Mutations in a nanobody designed against a GIY-YIG nuclease family protein

The target is a GIY-YIG nuclease family protein from Bacteroidota.

Target sequence: MLSLSAFFFIGIVKYYLYILYSKSLNRYYVGHTKNLSDRLSKHLANHSGFTGKAKDWILVYSEDYPTKQDAYRRERQLKSWKSRLKIEDLIEH

Starting nanobody, numbered sequentially along the chain: QVQLVESGGGLVQAGGSLRLSCAASGSISDFVRMGWYRQAPGKQRELVAAIYSNDYIKYADSVKGRFTLSRDNAKNTVYLQMNSLKPEDTAVYYCNVLLGRNYWGQGTQVTVSS

Predicted structure:
């Protein structure tokens, strides 16, 4: 018999804070999404916007959250740092 | 949920070799990054070697040319071959998988005697 935990997994949707890196641009991009793999594919296919400036974006960091609101709040927090060093410290540690 | 089990640590003389293994349970097909960190007494934990989902491998400068990261997808296992070991490589080595959050193994002690 499946546990109550298995039952809750059927209805649970996760959201992600994510960070991409482009070696050619030497730049990071911070976003949030419900689907990491779908979003990365869209970034690599997109020829406009900031991520359209490169074809070598790789996913280097993520955090999961139970709501879109939490993931978005984290994204805003990271963007508010305005600090490459803090982003790099988060990714590595 | 992902559980990580390290093995292969131990005591070795300087110049020697060790091979660390990390077996992952659960699905890691959507991993962002996986590899090895280490923490020596009194120091912050540092990245040793990692492989990203696009197969790019990053090494710490201090281990380049001596350590080799590899993986066996069929066994859900990542390996760290450590050659030409030095006393400064002495640390607890942690397996790490980043998949929406960081998952960590229990750590395995590596001690390199002079």
């Amino acid at each position: 018999m499946l546990s109550l935990s298995a039952f809750f997994f059927i209805g649970i949707v996760k959201y992600y804070l994510y960070i991409l890196y482009s070696k050619s641009l030497n730049r990071y991009y911070v976003g949030h999404t419900k689907n990491l793999s779908d979003r990365l594919s869209k970034h690599l296919a997109n020829h406009s916007g900031f991520t359209g400036k490169a074809k070598d974006w790789i996913l280097v960091y993520s955090e999961d959250y139970p709501t879109k609101q939490d993931a978005y709040r984290r994204e805003r927090q990271l963007k508010s740092w305005k600090s490459r060093l803090k982003i790099e410290d988060l990714i590595e540690h | 949920q992902v559980q990580l089990v390290e093995s292969g640590g131990g005591l070795v003389q300087a110049g020697g070799s060790l091979r660390l293994s990390c077996a992952a349970s659960g699905s890691i097909s959507d991993f962002v990054r996986m590899g090895w960190y280490r923490q020596a007494p009194g120091k912050q934990r540092e990245l040793v070697a990692a492989i990203y989902s696009n197969d790019y491998i990053k090494y710490a400068d201090s281990v380049k040319g001596r350590f080799t990261l590899s993986r066996d997808n069929a066994k859900n296992t990542v390996y760290l071959q450590m050659n030409s070991l030095k006393p400064e490589d002495t640390a607890v080595y942690y397996c790490n998988v980043l998949l929406g959050r960081n998952y960590w193994g229990q750590g395995t002690q590596v001690t390199v005697s002079s």

All structures and outcomes described here are computed, not measured, and come from assessing the interface of each predicted complex.

Step 1 puts tyrosine in place of Lys58 in the binder's CDR2, and the nanobody is predicted to bind less readily. Lys58 forms a salt bridge with target Glu92, which a neutral ring cannot reproduce. The variant has no reliable pose, so the lost charge pair is only an inferred cause. The starting design remains the baseline.

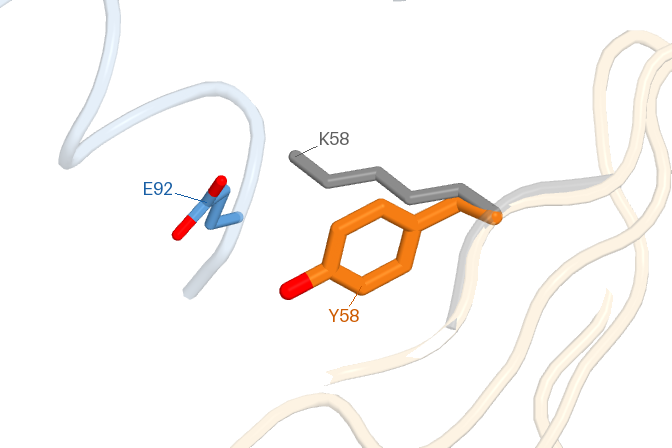
Tyrosine in place of Lys58, overlaid on the baseline pose near target Glu92, with the old side chain gray, the new one orange and target residues blue. The close-ups each come from a single predicted structure, whose polar contacts are dashed; the text follows the consensus of the predictions, so the two can differ.

In step 2, with asparagine in place of Gly100 in CDR3, predicted binding is weaker. The glycine backbone hydrogen-bonds to Ser62 and to the backbone of Asp64, both in a target strand. The variant cannot be placed confidently; a side chain may hinder this close approach.

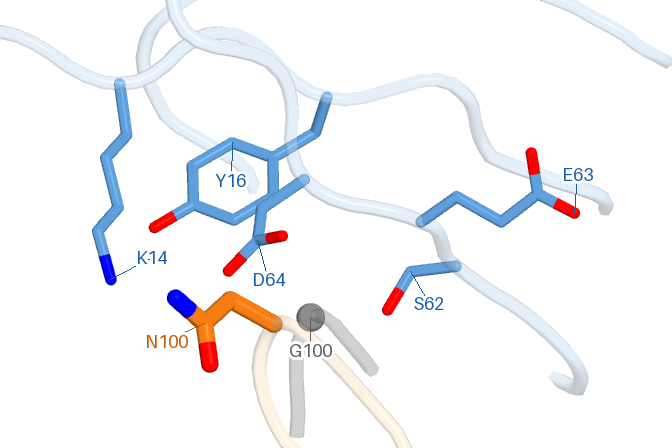
Asparagine in place of Gly100, overlaid near target Lys14, Tyr16 and Ser62 to Asp64.

The step 3 variant, with histidine in place of binder Gly100, is modelled as a worse binder than the baseline. Its pose is also uncertain. Since an amide and a ring both fare poorly, the bonds to target Ser62 and Asp64 may depend on glycine's small size or flexibility.

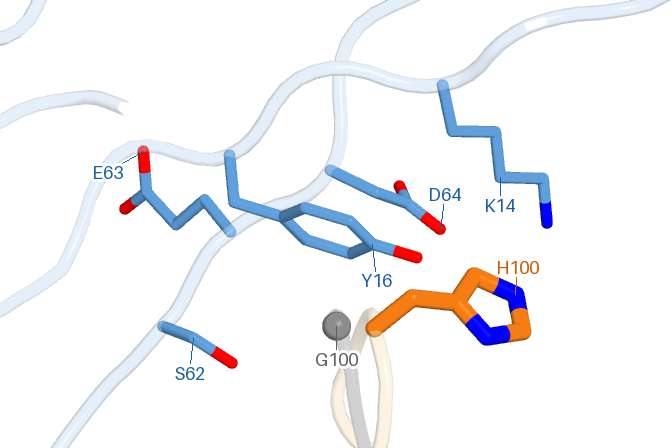
Histidine in place of Gly100, overlaid near target Lys14, Tyr16 and Ser62 to Asp64.

Step 4, asparagine in place of binder Lys58, is a predicted setback. No dependable pose emerges. Asparagine is polar but short and uncharged, which suggests that polarity alone cannot replace the salt bridge to target Glu92.

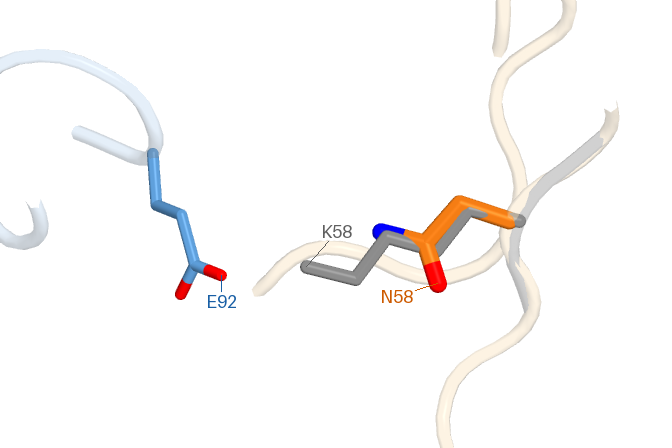
Asparagine in place of Lys58, overlaid near target Glu92.

Step 5 introduces glutamate in place of Tyr52 in CDR2, and the nanobody is expected to bind less readily. Tyr52 rests against target Val60. The new contacts are unresolved, but a carboxylate is probably a poor partner for that nonpolar side chain.

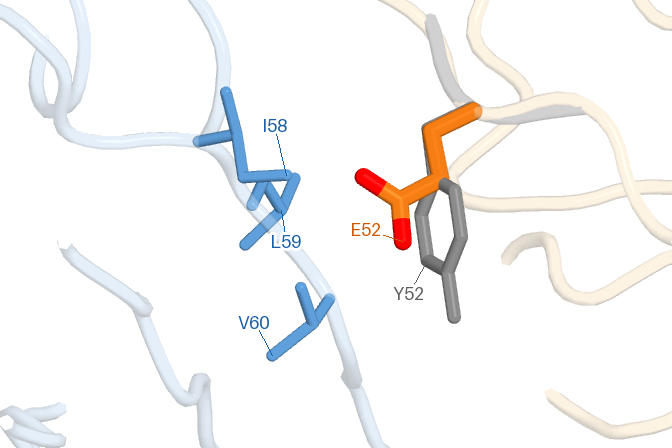
Glutamate in place of Tyr52, overlaid near target Ile58, Leu59 and Val60.

Computed binding after step 6, isoleucine in place of Leu99 and threonine in place of Arg101 in CDR3, is weaker. Leu99 only grazes target Ser62, whereas Arg101 forms a salt bridge with target Asp64 despite lying near the target's positively charged Lys14. Losing that bridge is a plausible cause, but the pose is uncertain and the two mutations cannot be separated.

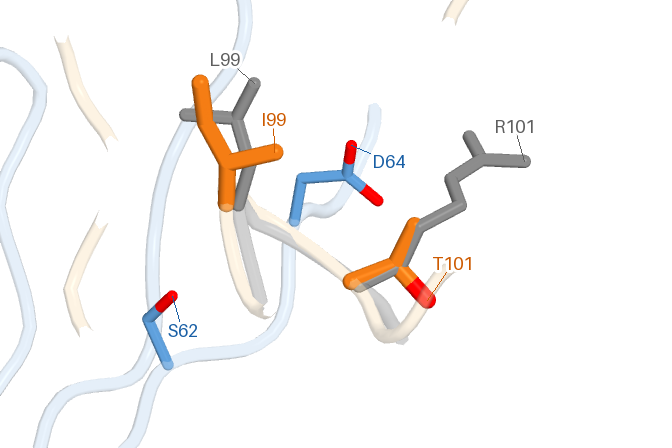
Isoleucine in place of Leu99 and threonine in place of Arg101, overlaid near target Ser62 and Asp64.

With valine in place of binder Tyr52, the step 7 variant looks like a worse binder than the baseline in the prediction. It settles into no clear pose. Valine is nonpolar yet loses as glutamate does, so packing against target Val60 may need the reach and broad face of a ring.

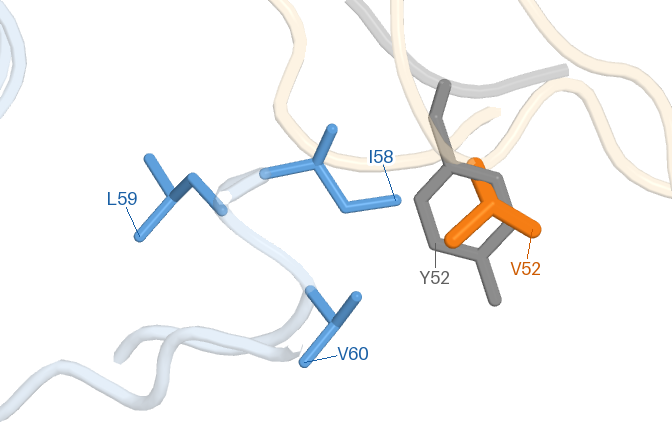
Valine in place of Tyr52, overlaid near target Ile58, Leu59 and Val60.

For step 8, leucine in place of Asn54 in CDR2, the computed result is a setback. Asn54 lies against target Ile58, a neighbour that might seem to suit leucine. The variant has no trustworthy pose, and the contacts do not explain the result.

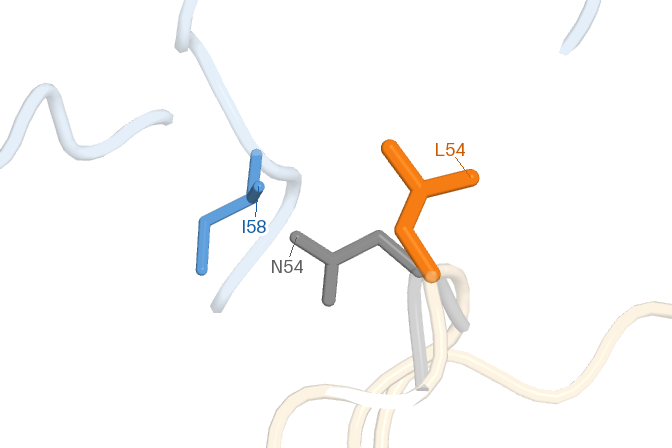
Leucine in place of Asn54, overlaid near target Ile58.

Step 9 combines leucine in place of Phe31 in CDR1 with glutamine in place of Leu98 in CDR3, and the nanobody is predicted to bind more readily. Gln98 keeps the leucine's packing against target Tyr61, and its amide adds hydrogen bonds to the backbone and side chain of target Ser62. Binder position 31 makes no steady contact before or after. Elsewhere, binder Asp30 gains a hydrogen bond to target Ser37, binder Tyr56 meets target Ile58, and binder Arg101 is no longer near target Lys14. The new bonds may explain the gain, although neither mutation is tested alone. Both enter the baseline.

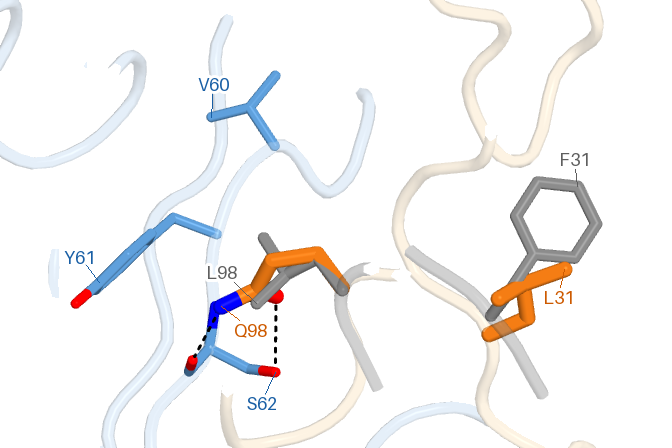
Leucine in place of Phe31 and glutamine in place of Leu98, with target Val60, Tyr61 and Ser62.

Step 10 tries asparagine in place of binder Gly100 on this new baseline, and modelled binding is much weaker. The glycine's bonds to target Ser62 and Asp64 give way to an uncertain pose, again suggesting little tolerance for a side chain here.

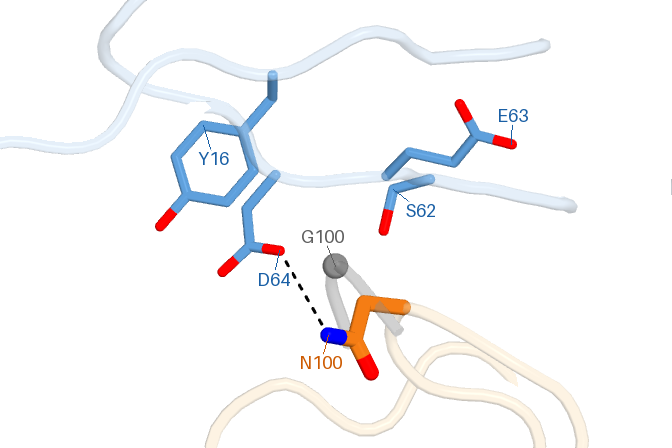
Asparagine in place of Gly100, with target Tyr16 and Ser62 to Asp64.

The step 11 variant, with tyrosine in place of Leu99 in CDR3, is predicted to be a better binder than the baseline. Leucine merely brushes target Ser62 and Asp64, while tyrosine packs against target Leu36 and Leu59, apparently reaching a nonpolar patch between helix and strand. Binder Leu31 also gains contact with target Ser37. In exchange, binder Asp30 loses its bond to that serine, binder Val32 leaves target Leu59 and Val60, and binder Arg101 is again near target Lys14. Tyr99 is carried forward.

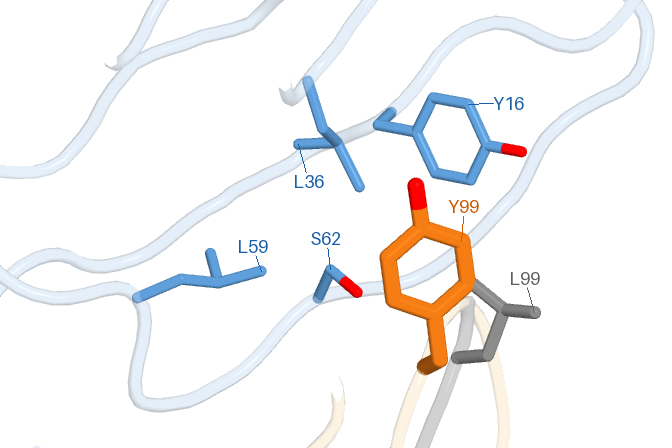
Tyrosine in place of Leu99, with target Tyr16, Leu36, Leu59 and Ser62.

Step 12, glycine in place of Asp55 in CDR2, is a computed improvement. Neither residue touches the target steadily. Binder Leu31 gains packing against target Leu59, while binder Tyr56 loses its contact with target Ile58. The benefit may be indirect, perhaps because glycine eases the turn of the loop. Gly55 joins the baseline.

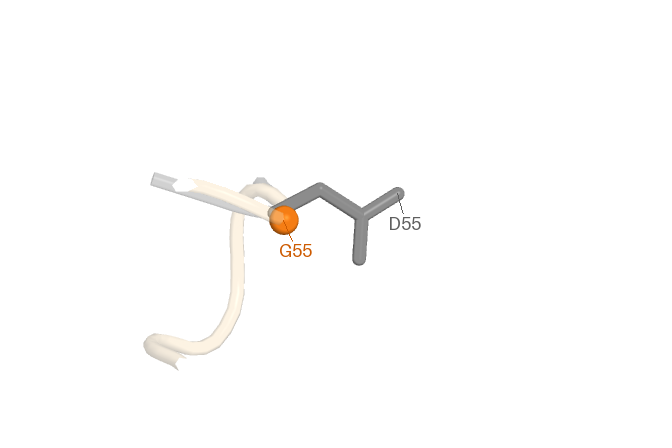
Glycine in place of Asp55, with no target residue close enough to draw.

Step 13 puts histidine in place of Gln98 and methionine in place of Gly100, and the nanobody is expected to bind far less readily. In the baseline, both binder residues hydrogen-bond to target Ser62; Gln98 also packs against target Tyr61, and Gly100 bonds to target Asp64. The variant lacks a reliable pose. Earlier steps make the loss of glycine suspect, but histidine may contribute.

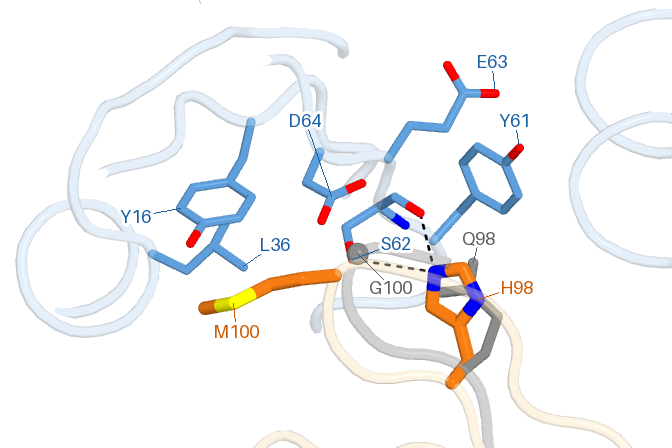
Histidine in place of Gln98 and methionine in place of Gly100, with target Tyr16, Leu36 and Tyr61 to Asp64.

After step 14, tyrosine in place of binder Arg101, predicted binding is much weaker. The mutation removes the positive charge that pairs with target Asp64, and the pose becomes uncertain. As in step 6, the salt bridge seems to matter more than any repulsion from target Lys14.

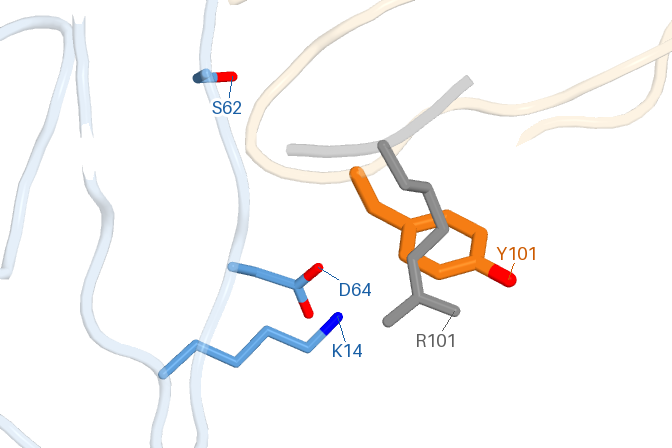
Tyrosine in place of Arg101, with target Lys14, Ser62 and Asp64.

The step 15 variant, with threonine in place of Tyr52 and glutamate in place of Tyr99, is modelled as a far worse binder than the baseline. Binder Tyr52 covers target Ile58 and Val60, and binder Tyr99 covers target Leu36 and Leu59. Smaller polar or charged residues probably suit neither patch, though the variant cannot be placed confidently and each mutation's share is unknown.

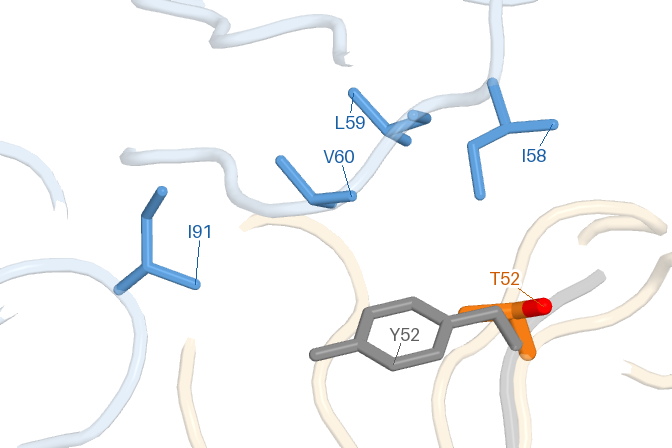
Threonine in place of Tyr52, overlaid near target Ile58, Leu59, Val60 and Ile91.

For step 16, alanine in place of Val32 in CDR1, the prediction is an improvement. Val32 has no steady target contact by this stage, and alanine makes none. The only contact change is that binder Leu31 stops packing against target Leu59, which does not explain the gain. Ala32 is kept.

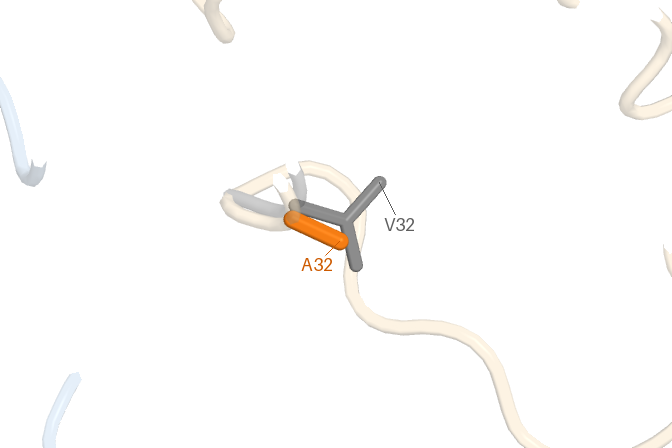
Alanine in place of Val32, with no target residue close enough to draw.

Step 17 introduces leucine in place of Tyr99 and aspartate in place of Gly100, and the nanobody is predicted to bind far less readily. Binder Tyr99 packs against target Tyr16, Leu36 and Leu59, beside the glycine's bonds to target Ser62 and Asp64. The variant has no dependable pose. Both mutations plausibly cost something, since one reverses step 11 and the other adds a side chain where none has been tolerated.

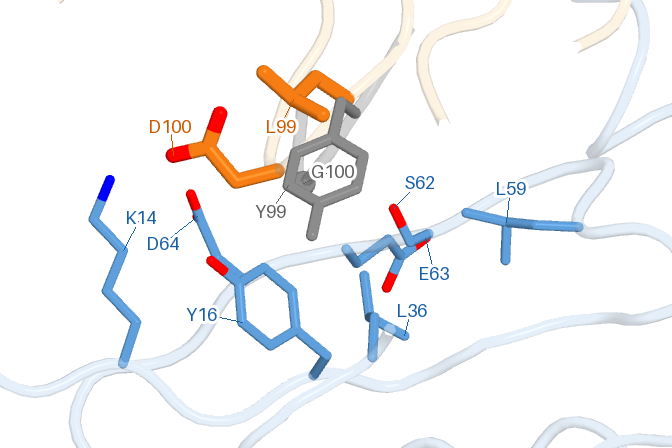
Leucine in place of Tyr99 and aspartate in place of Gly100, overlaid near target Lys14, Tyr16, Leu36, Leu59 and Ser62 to Asp64.

The best design is the baseline from step 16, carrying Leu31, Ala32, Gly55, Gln98 and Tyr99. It is predicted to be far better than the starting nanobody, and its interface is modelled with confidence.

Final sequence: QVQLVESGGGLVQAGGSLRLSCAASGSISDLARMGWYRQAPGKQRELVAAIYSNGYIKYADSVKGRFTLSRDNAKNTVYLQMNSLKPEDTAVYYCNVQYGRNYWGQGTQVTVSS

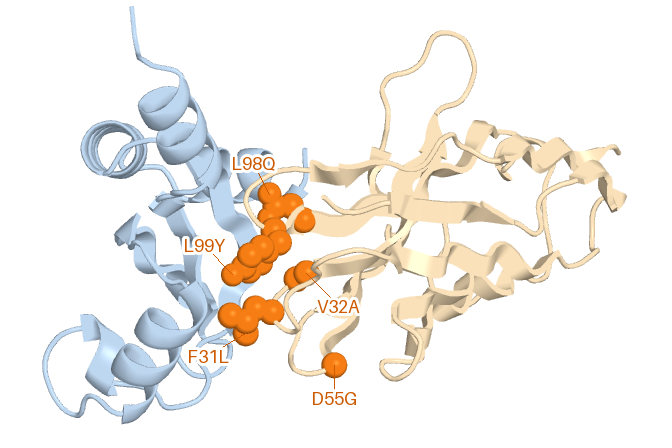
The whole final complex, with the target pale blue, the binder pale orange and side chains that differ from the start as orange spheres.

Against this target, the predictions favor a CDR3 that follows the target strand from Tyr61 to Asp64. On the binder, this means glutamine at 98 for packing and hydrogen bonding, an aromatic ring at 99 for the target's Tyr16, Leu36 and Leu59, glycine at 100 for backbone bonds, and a positive charge at 101 for target Asp64. In CDR2 they favor tyrosine at 52 against target Ile58 and Val60, asparagine over leucine at 54, and lysine at 58 opposite target Glu92.

Binder Leu31 adds packing against target Leu36, Ser37 and Leu40, and small residues are preferred at binder positions 32 and 55, which make no steady contact. Binder Arg33 bonds to the backbone of target Ile91, and binder Tyr37 and Leu47 meet target Glu92, although no step tests these three. The predictions argue against adding a side chain at binder position 100, neutralizing binder Lys58 or Arg101, or exchanging the rings of binder Tyr52 and Tyr99 for smaller or acidic side chains.